Mutational analysis of a minibinder for a Modestobacter anti-sigma factor antagonist

The target is an anti-sigma factor antagonist from Modestobacter, or possibly one domain of it. Its binding site is a mostly helical surface where leucine and valine side chains lie among serine, threonine and arginine.

Target sequence: MSAPSGTRDLDVRVGMIDGGCTVTVVGEVDTLGAPVLGGCLDELLACPDVRAVELDLSGVTFLDSAGLTVLVRAHRTAEGSGRVLRLRCGTGRAVLRPLQLTGLVDVLTLADAPDGLSRHLNV

Starting binder sequence: SSPPAIMAKYLKHQVPKNIAAVLFVPTEKNVKILEELVEKLEKLIEKYKEEEDIKKIAEDVDDLIDIAKGLIKEVKAELAQ

Predicted complex (target, then binder):
């Protein structure tokens, strides 16, 4: 089943890119980790010089409803301020499966969209 | 396909739409709609748990139900503040 993590801390790192930032996330985005990520995204999406945020979730090992709430809130904040938020989901199931199950793969802007899965969800 | 399996598949499709509704518009009304859908799906799965079609659906929706229940709990707590 699930194995307990040695640490509960989410690692969130911010880097610079042309016209914005990258946010690299490693660990579990759950009740404990989601506020850390949410706070980081709130700050970046309030910065006038940040026009695009690329959120790299490929190192995320668990994403529950708390994490989904943060992603949707960040998406709405970016959309409402004319900024771009792109999600890089990686190849693992920890991020992609909750997004697919909830239909959010068709709502959020994915940098590495899974071609076959998107078509199945729309048909 | 049996009438319970048809209803379970319908509910399986409705739950994700209502999860999204709560994520985007976290109101008491939207939470209650999602909660009722999840309860109906769970009761139907439990009542017909020996049917092969129902067993397969139950496996398919296990993670979905977990997501929905977590969201319901979170939003209820936030609305209570």
């Amino acid at each position: 089943m699930s194995a307990p993590s040695g640490t509960r801390d989410l690692d969130v790192r911010v880097g610079m890119i042309d016209g914005g930032c990258t946010v690299t996330v490693v660990g579990e985005v759950d009740t404990l980790g989601a506020p850390v990520l949410g706070g980081c995204l709130d700050e970046l999406l309030a910065c006038p010089d940040v026009r695009a945020v690329e959120l790299d979730l490929s190192g995320v090992t668990f994403l529950d409803s708390a994490g989904l709430t943060v992603l949707v809130r960040a998406h709405r904040t970016a959309e409402g301020s004319g900024r771009v938020l792109r999600l890089r989901c990686g190849t693992g199931r920890a991020v992609l499966r909750p997004l697919q199950l909830t239909g959010l793969v068709d709502v959020l802007t994915l940098a590495d969209a899974p071609d076959g899965l998107s078509r199945h969800l729309n048909v | 396909s049996s009438p319970p399996a048809i209803m379970a598949k319908y509910l399986k499709h409705q739950v994700p739409k209502n999860i999204a509704a709560v994520l985007f518009v976290p109101t008491e009304k939207n939470v209650k709609i999602l909660e009722e859908l999840v309860e109906k799906l769970e009761k139907l799965i439990e009542k017909y748990k020996e049917e092969e079609d129902i067993k397969k659906i139950a496996e398919d929706v296990d993670d979905l139900i977990d997501i929905a229940k977590g969201l319901i709990k979170e939003v209820k707590a936030e609305l209570a503040q």

The 81-residue binder meets this site with helices 1 and 3. Each design is made from the best so far, called the parent, and compared with it. All structures and binding effects here are predicted by computation, not measured.

1. Leu23→Val/Leu64→Val shortens two binder leucines. Leu23, in helix 1, rests on target Leu68, Thr69 and Val72, and Leu64, in helix 3, on target Leu101. The variant is predicted to bind far less strongly than the parent. No reliable bound structure emerges. Valine may fall short of these surfaces, and its branched β-carbon suits a helix less well.

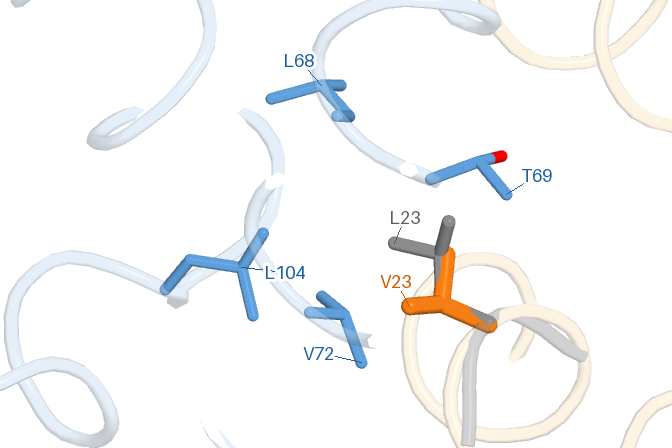
Leu23→Val overlaid on the parent's pose, with the old side chain gray, the new one orange, and target Leu68, Thr69, Val72 and Leu104 blue. In every panel, a dashed line is a polar contact in that particular model; the text goes by what most predictions agree on, which may be fewer bonds.

2. Leu23→Met/Leu64→Asn places a flexible side chain beside target Leu68, Thr69 and Val72, and an amide beside target Leu101. The modelled interface is much less stable. The binder's placement is uncertain, but burying polar asparagine against a leucine could be costly, and methionine may also fit poorly.

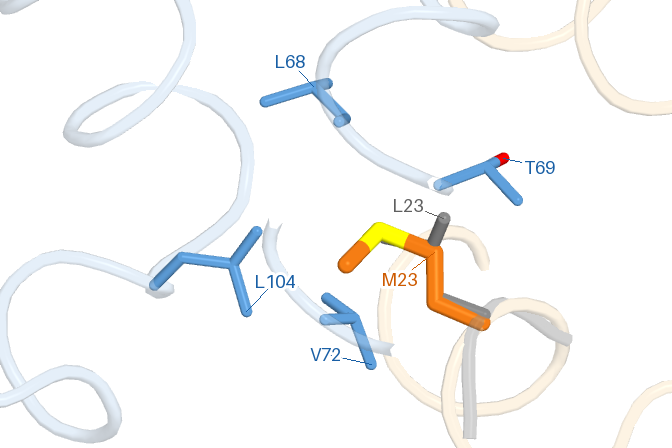
Leu23→Met overlaid on the parent's pose, near target Leu68, Thr69 and Val72.

3. Leu23→Met alone alters the same contact with target Leu68, Thr69 and Val72. Predicted binding gets much worse, with no well-defined complex. This mutation therefore suffices for a large loss without Asn64. Since methionine is also hydrophobic, leucine's shape probably matters here.

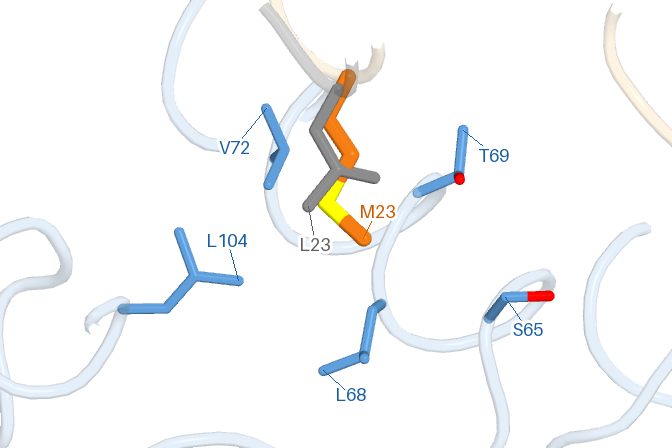
Leu23→Met among target Ser65, Leu68, Thr69 and Val72.

4. Pro16→Trp/Phe24→Glu changes two residues of helix 1. Pro16 grazes target Leu101 and Thr102, while Phe24 lies against target Val72, His75, Arg76, Leu104 and Val107. This sequence is expected to bind far more loosely, and it cannot be placed with confidence. A carboxylate probably suits the largely nonpolar patch poorly, despite the nearby arginine, though the bulky tryptophan could also interfere.

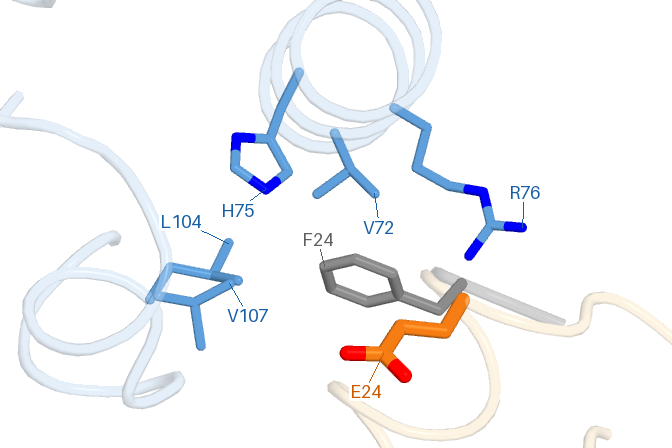
Phe24→Glu overlaid on the parent's pose, near target Val72, His75 and Arg76.

5. Phe24→Trp/Leu64→Phe enlarges both the ring on the patch around target Val72 and the side chain on target Leu101. Set against the parent, its computed binding is about the same. Trp24 keeps the old contacts and adds a backbone hydrogen bond with target Arg76, while Phe64 still meets target Leu101. The mutations may each be neutral or may offset one another. Neither is carried forward at this step.

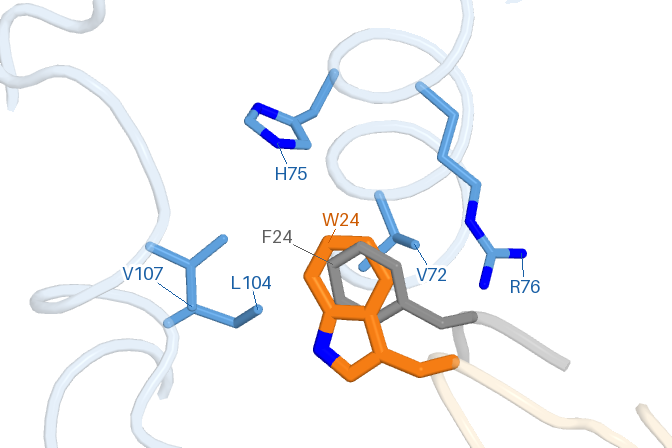
Phe24→Trp with target Val72, His75, Arg76, Leu104 and Val107.

6. Leu23→Lys introduces a charge where leucine touches target Leu68, Thr69 and Val72. The variant is predicted to bind much more weakly than the parent and has no dependable docking position. A likely cost is stripping water from the amino group with no acidic partner among those residues.

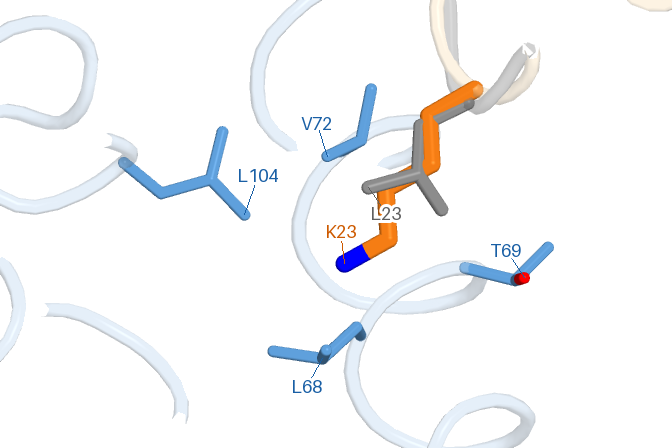
Leu23→Lys overlaid on the parent's pose, near target Leu68, Thr69 and Val72.

7. Phe24→Arg/Leu71→Phe replaces the ring lying beside target His75 and Arg76, along with a helix 3 leucine that has a backbone hydrogen bond with target Ser65. The modelled interface is less stable, and its geometry is unresolved. Arginine may be repelled by target Arg76 and cover the nonpolar patch poorly, but its effect cannot be separated from that of Phe71.

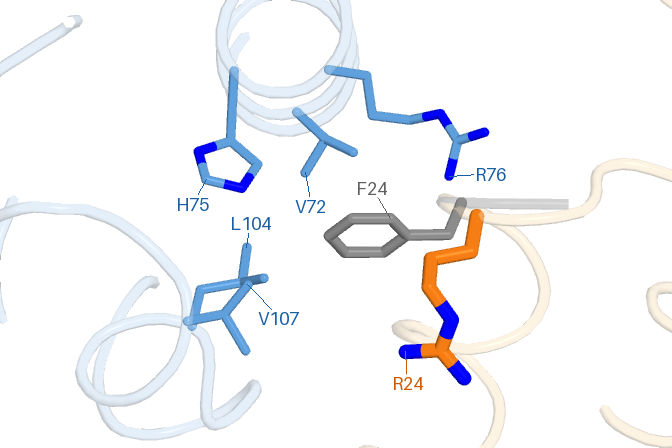
Phe24→Arg overlaid on the parent's pose, near target Val72, His75 and Arg76.

8. Gly70→Arg/Leu71→Phe adds bulk near target Ser65, which Gly70 just brushes and Leu71 engages through a backbone hydrogen bond. Predicted binding gets much worse. With no trustworthy complex to inspect, one possibility is that helix 3 passes too close to the target here to admit larger residues.

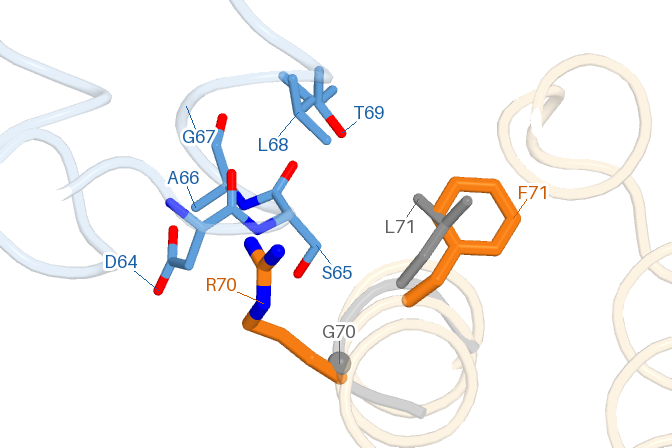
Gly70→Arg/Leu71→Phe overlaid on the parent's pose, beside target Asp64 through Thr69.

9. Ile67→Gln/Glu74→Thr also alters helix 3. Ile67 sits on target Pro98 and Thr102. Glu74 hydrogen-bonds to target Ser65, Thr69 and the Ala66 backbone, but lies near the like charge of target Asp64. The sequence is expected to bind far more loosely, and no clear binding mode appears. Losing isoleucine's nonpolar packing is a plausible cause, although threonine, a poor helix former, may contribute.

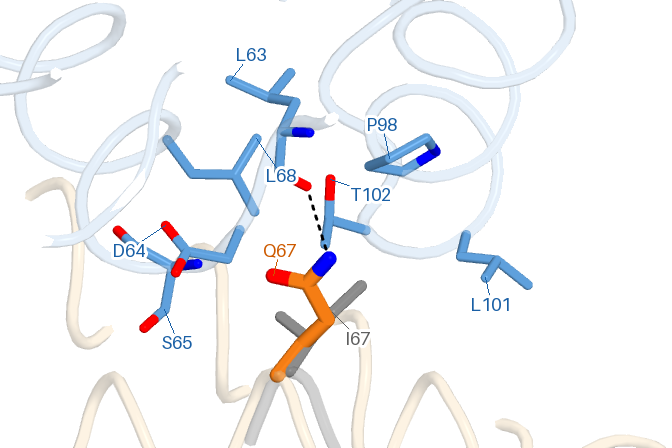
Ile67→Gln with target Ser65, Leu68, Pro98, Leu101 and Thr102.

10. Lys12→Tyr/Phe24→Trp changes a helix 1 lysine with no steady target contact and the phenylalanine on the patch around target Val72. Against the parent, computed binding is far superior, and this design becomes the parent. Tyr12 lightly touches target Leu101, and Trp24 again makes a backbone hydrogen bond with target Arg76. Elsewhere, binder Asp60 gains a salt bridge to target Arg97 and binder Ile67 reaches target Leu101, while binder Leu23 leaves target Leu68. Comparison with design 5 suggests that either Tyr12 helps or Phe64 masks a benefit of Trp24. The tyrosine's slight contact does not by itself explain so large a gain.

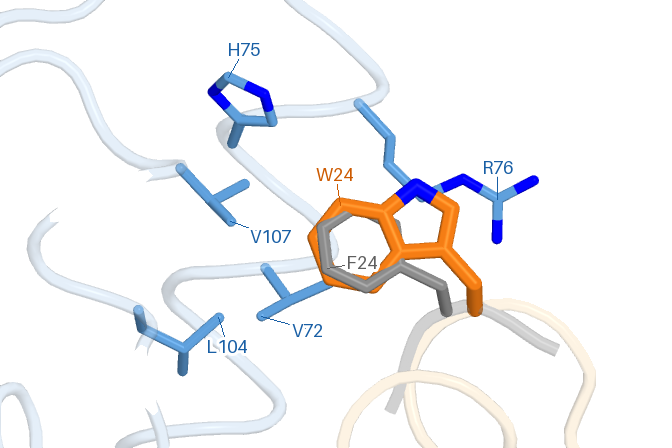
Phe24→Trp beside target Val72, His75, Arg76, Leu104 and Val107.

11. Asp60→Glu/Glu74→Phe lengthens the helix 3 acid that pairs with target Arg97 and rests on target Leu101, and replaces the one bonded to target Ser65, Ala66 and Thr69. The variant is predicted to bind far less strongly than the parent. Glu60 only skims target Arg97, Asn122 and Val123, while Phe74 lies on target Ala66 and Thr69 without hydrogen bonds. The lost salt bridge suggests that position 60 needs the proper length as well as charge, though either mutation could be responsible.

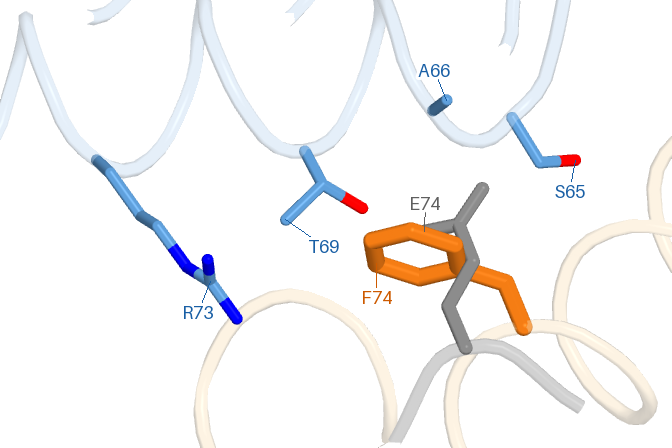
Glu74→Phe with target Ser65, Ala66, Thr69 and Arg73.

12. Glu59→Tyr/Glu74→Tyr replaces one helix 3 glutamate at the fringe of target Arg97 and another bonded to target Ser65, Ala66 and Thr69. The modelled interface is about as stable as before, so the parent stays. Tyr59 leans on target Arg97, and Tyr74 on target Ala66 and Thr69, perhaps repaying the lost hydrogen bonds. This apparent tolerance of a ring at 74 points toward Glu60 as the main liability in design 11.

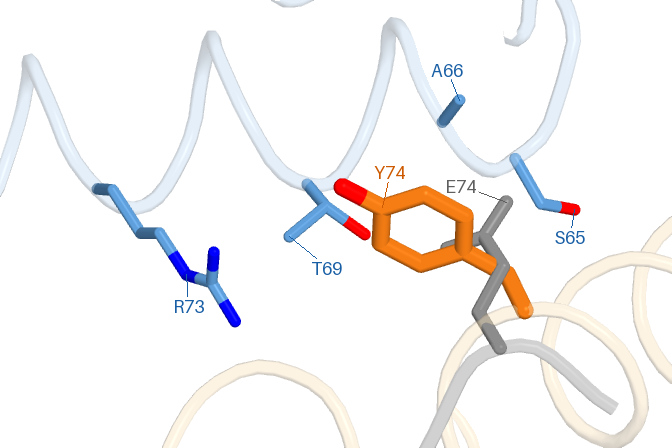
Glu74→Tyr with target Ser65, Ala66, Thr69 and Arg73.

13. Ala20→Ile enlarges a helix 1 residue that makes no consistent contact with the target. Predicted binding gets better, and the mutation is carried forward. Ile20 now reaches target Leu104. As the only change, it earns the credit, probably by burying nonpolar surface that alanine leaves uncovered.

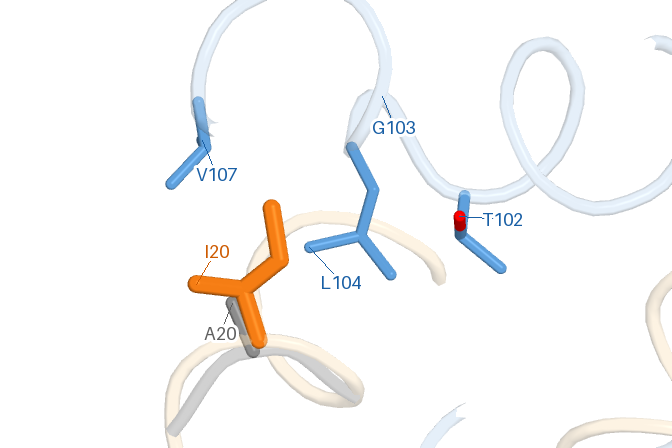
Ala20→Ile with target Thr102, Gly103, Leu104 and Val107.

14. Trp24→Tyr/Asp63→Met shrinks the ring on the patch around target Val72 and replaces a helix 3 aspartate salt-bridged to target Arg97. The sequence is expected to bind more loosely. Tyr24 retains target Val72, Arg76 and Val107 but loses target His75 and Leu104, while Met63 lies along target Arg97, Pro98 and Leu101. The added packing apparently fails to make up for the smaller ring, the missing charge pair, or both.

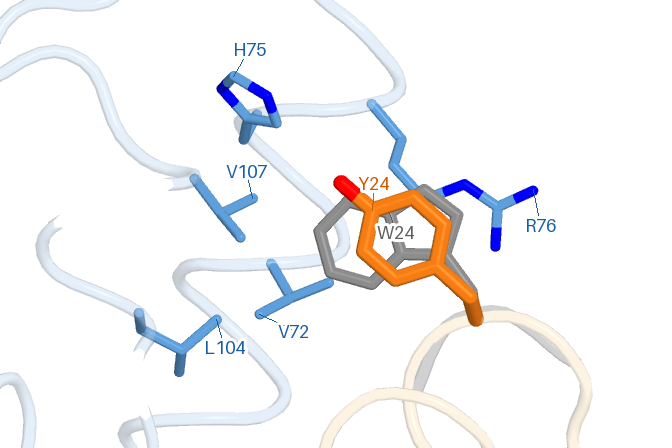
Trp24→Tyr with target Val72, His75, Arg76, Leu104 and Val107.

15. Ile20→Met/Leu71→Ile reshapes the side chain on target Leu104 and the residue with a backbone hydrogen bond to target Ser65. Compared with the parent, computed binding is inferior. Met20 still meets target Leu104, and Ile71 touches target Ser65 without the hydrogen bond. Binder Ile19 and Trp24 lose target Thr102 and Leu104, respectively, suggesting that one or both mutations disturb how the helices sit.

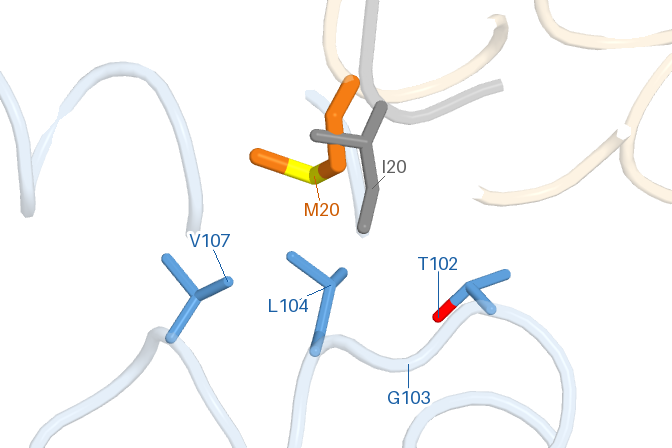
Ile20→Met with target Thr102, Gly103, Leu104 and Val107.

16. Pro16→Ala/Glu74→Leu replaces the proline now resting on target Thr102 and the glutamate bonded to target Ser65, Ala66 and Thr69. The modelled interface is more stable, and both mutations are kept. Ala16 stays on target Thr102, Leu74 touches target Ala66, and binder Tyr12 now lies against target Leu101 and hydrogen-bonds to its backbone. Removing proline may let helix 1 settle, while leucine may be cheaper to bury than glutamate. Their contributions are not separated.

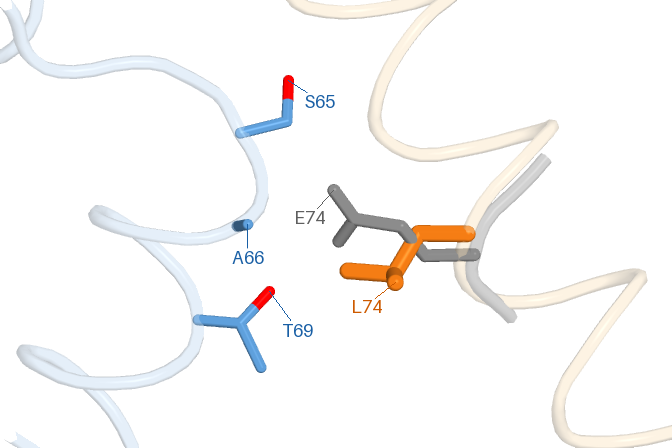
Glu74→Leu with target Ser65, Ala66 and Thr69.

Design 16 is the best of the series and is predicted to bind far better than the starting binder, with a confidently modelled interface. It carries Lys12→Tyr/Pro16→Ala/Ala20→Ile/Phe24→Trp/Glu74→Leu.

Final binder sequence: SSPPAIMAKYLYHQVAKNIIAVLWVPTEKNVKILEELVEKLEKLIEKYKEEEDIKKIAEDVDDLIDIAKGLIKLVKAELAQ

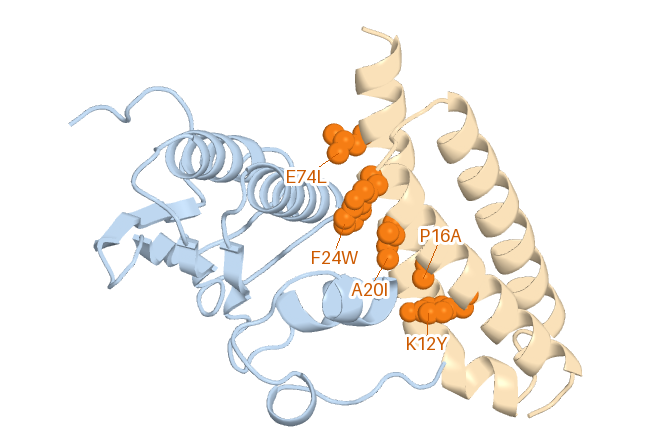
The final complex, with the target pale blue, the binder pale orange, and side chains that differ from the start shown as orange spheres.

For this target, the predictions favor a closely fitted nonpolar face on binder helix 1: leucine at 23 against target Leu68, Thr69 and Val72, a large aromatic ring at 24 beside target His75, Arg76 and Val107, and isoleucine at 20 on target Leu104. Tyrosine at 12 and alanine at 16 meet target Leu101 and Thr102, though each is supported only in combination with another mutation.

On helix 3, the favored design keeps hydrophobic residues at 64 and 67 over target Leu101 and Thr102, and aspartates at 60 and 63 paired with target Arg97. It retains Gly70 and Leu71 near target Ser65, while position 74 can do without its acid. The predictions argue most directly against methionine or lysine at 23. Paired mutations also caution against charge at 24, polar residues at 64 or 67, a longer acid at 60, and added bulk at 70 and 71.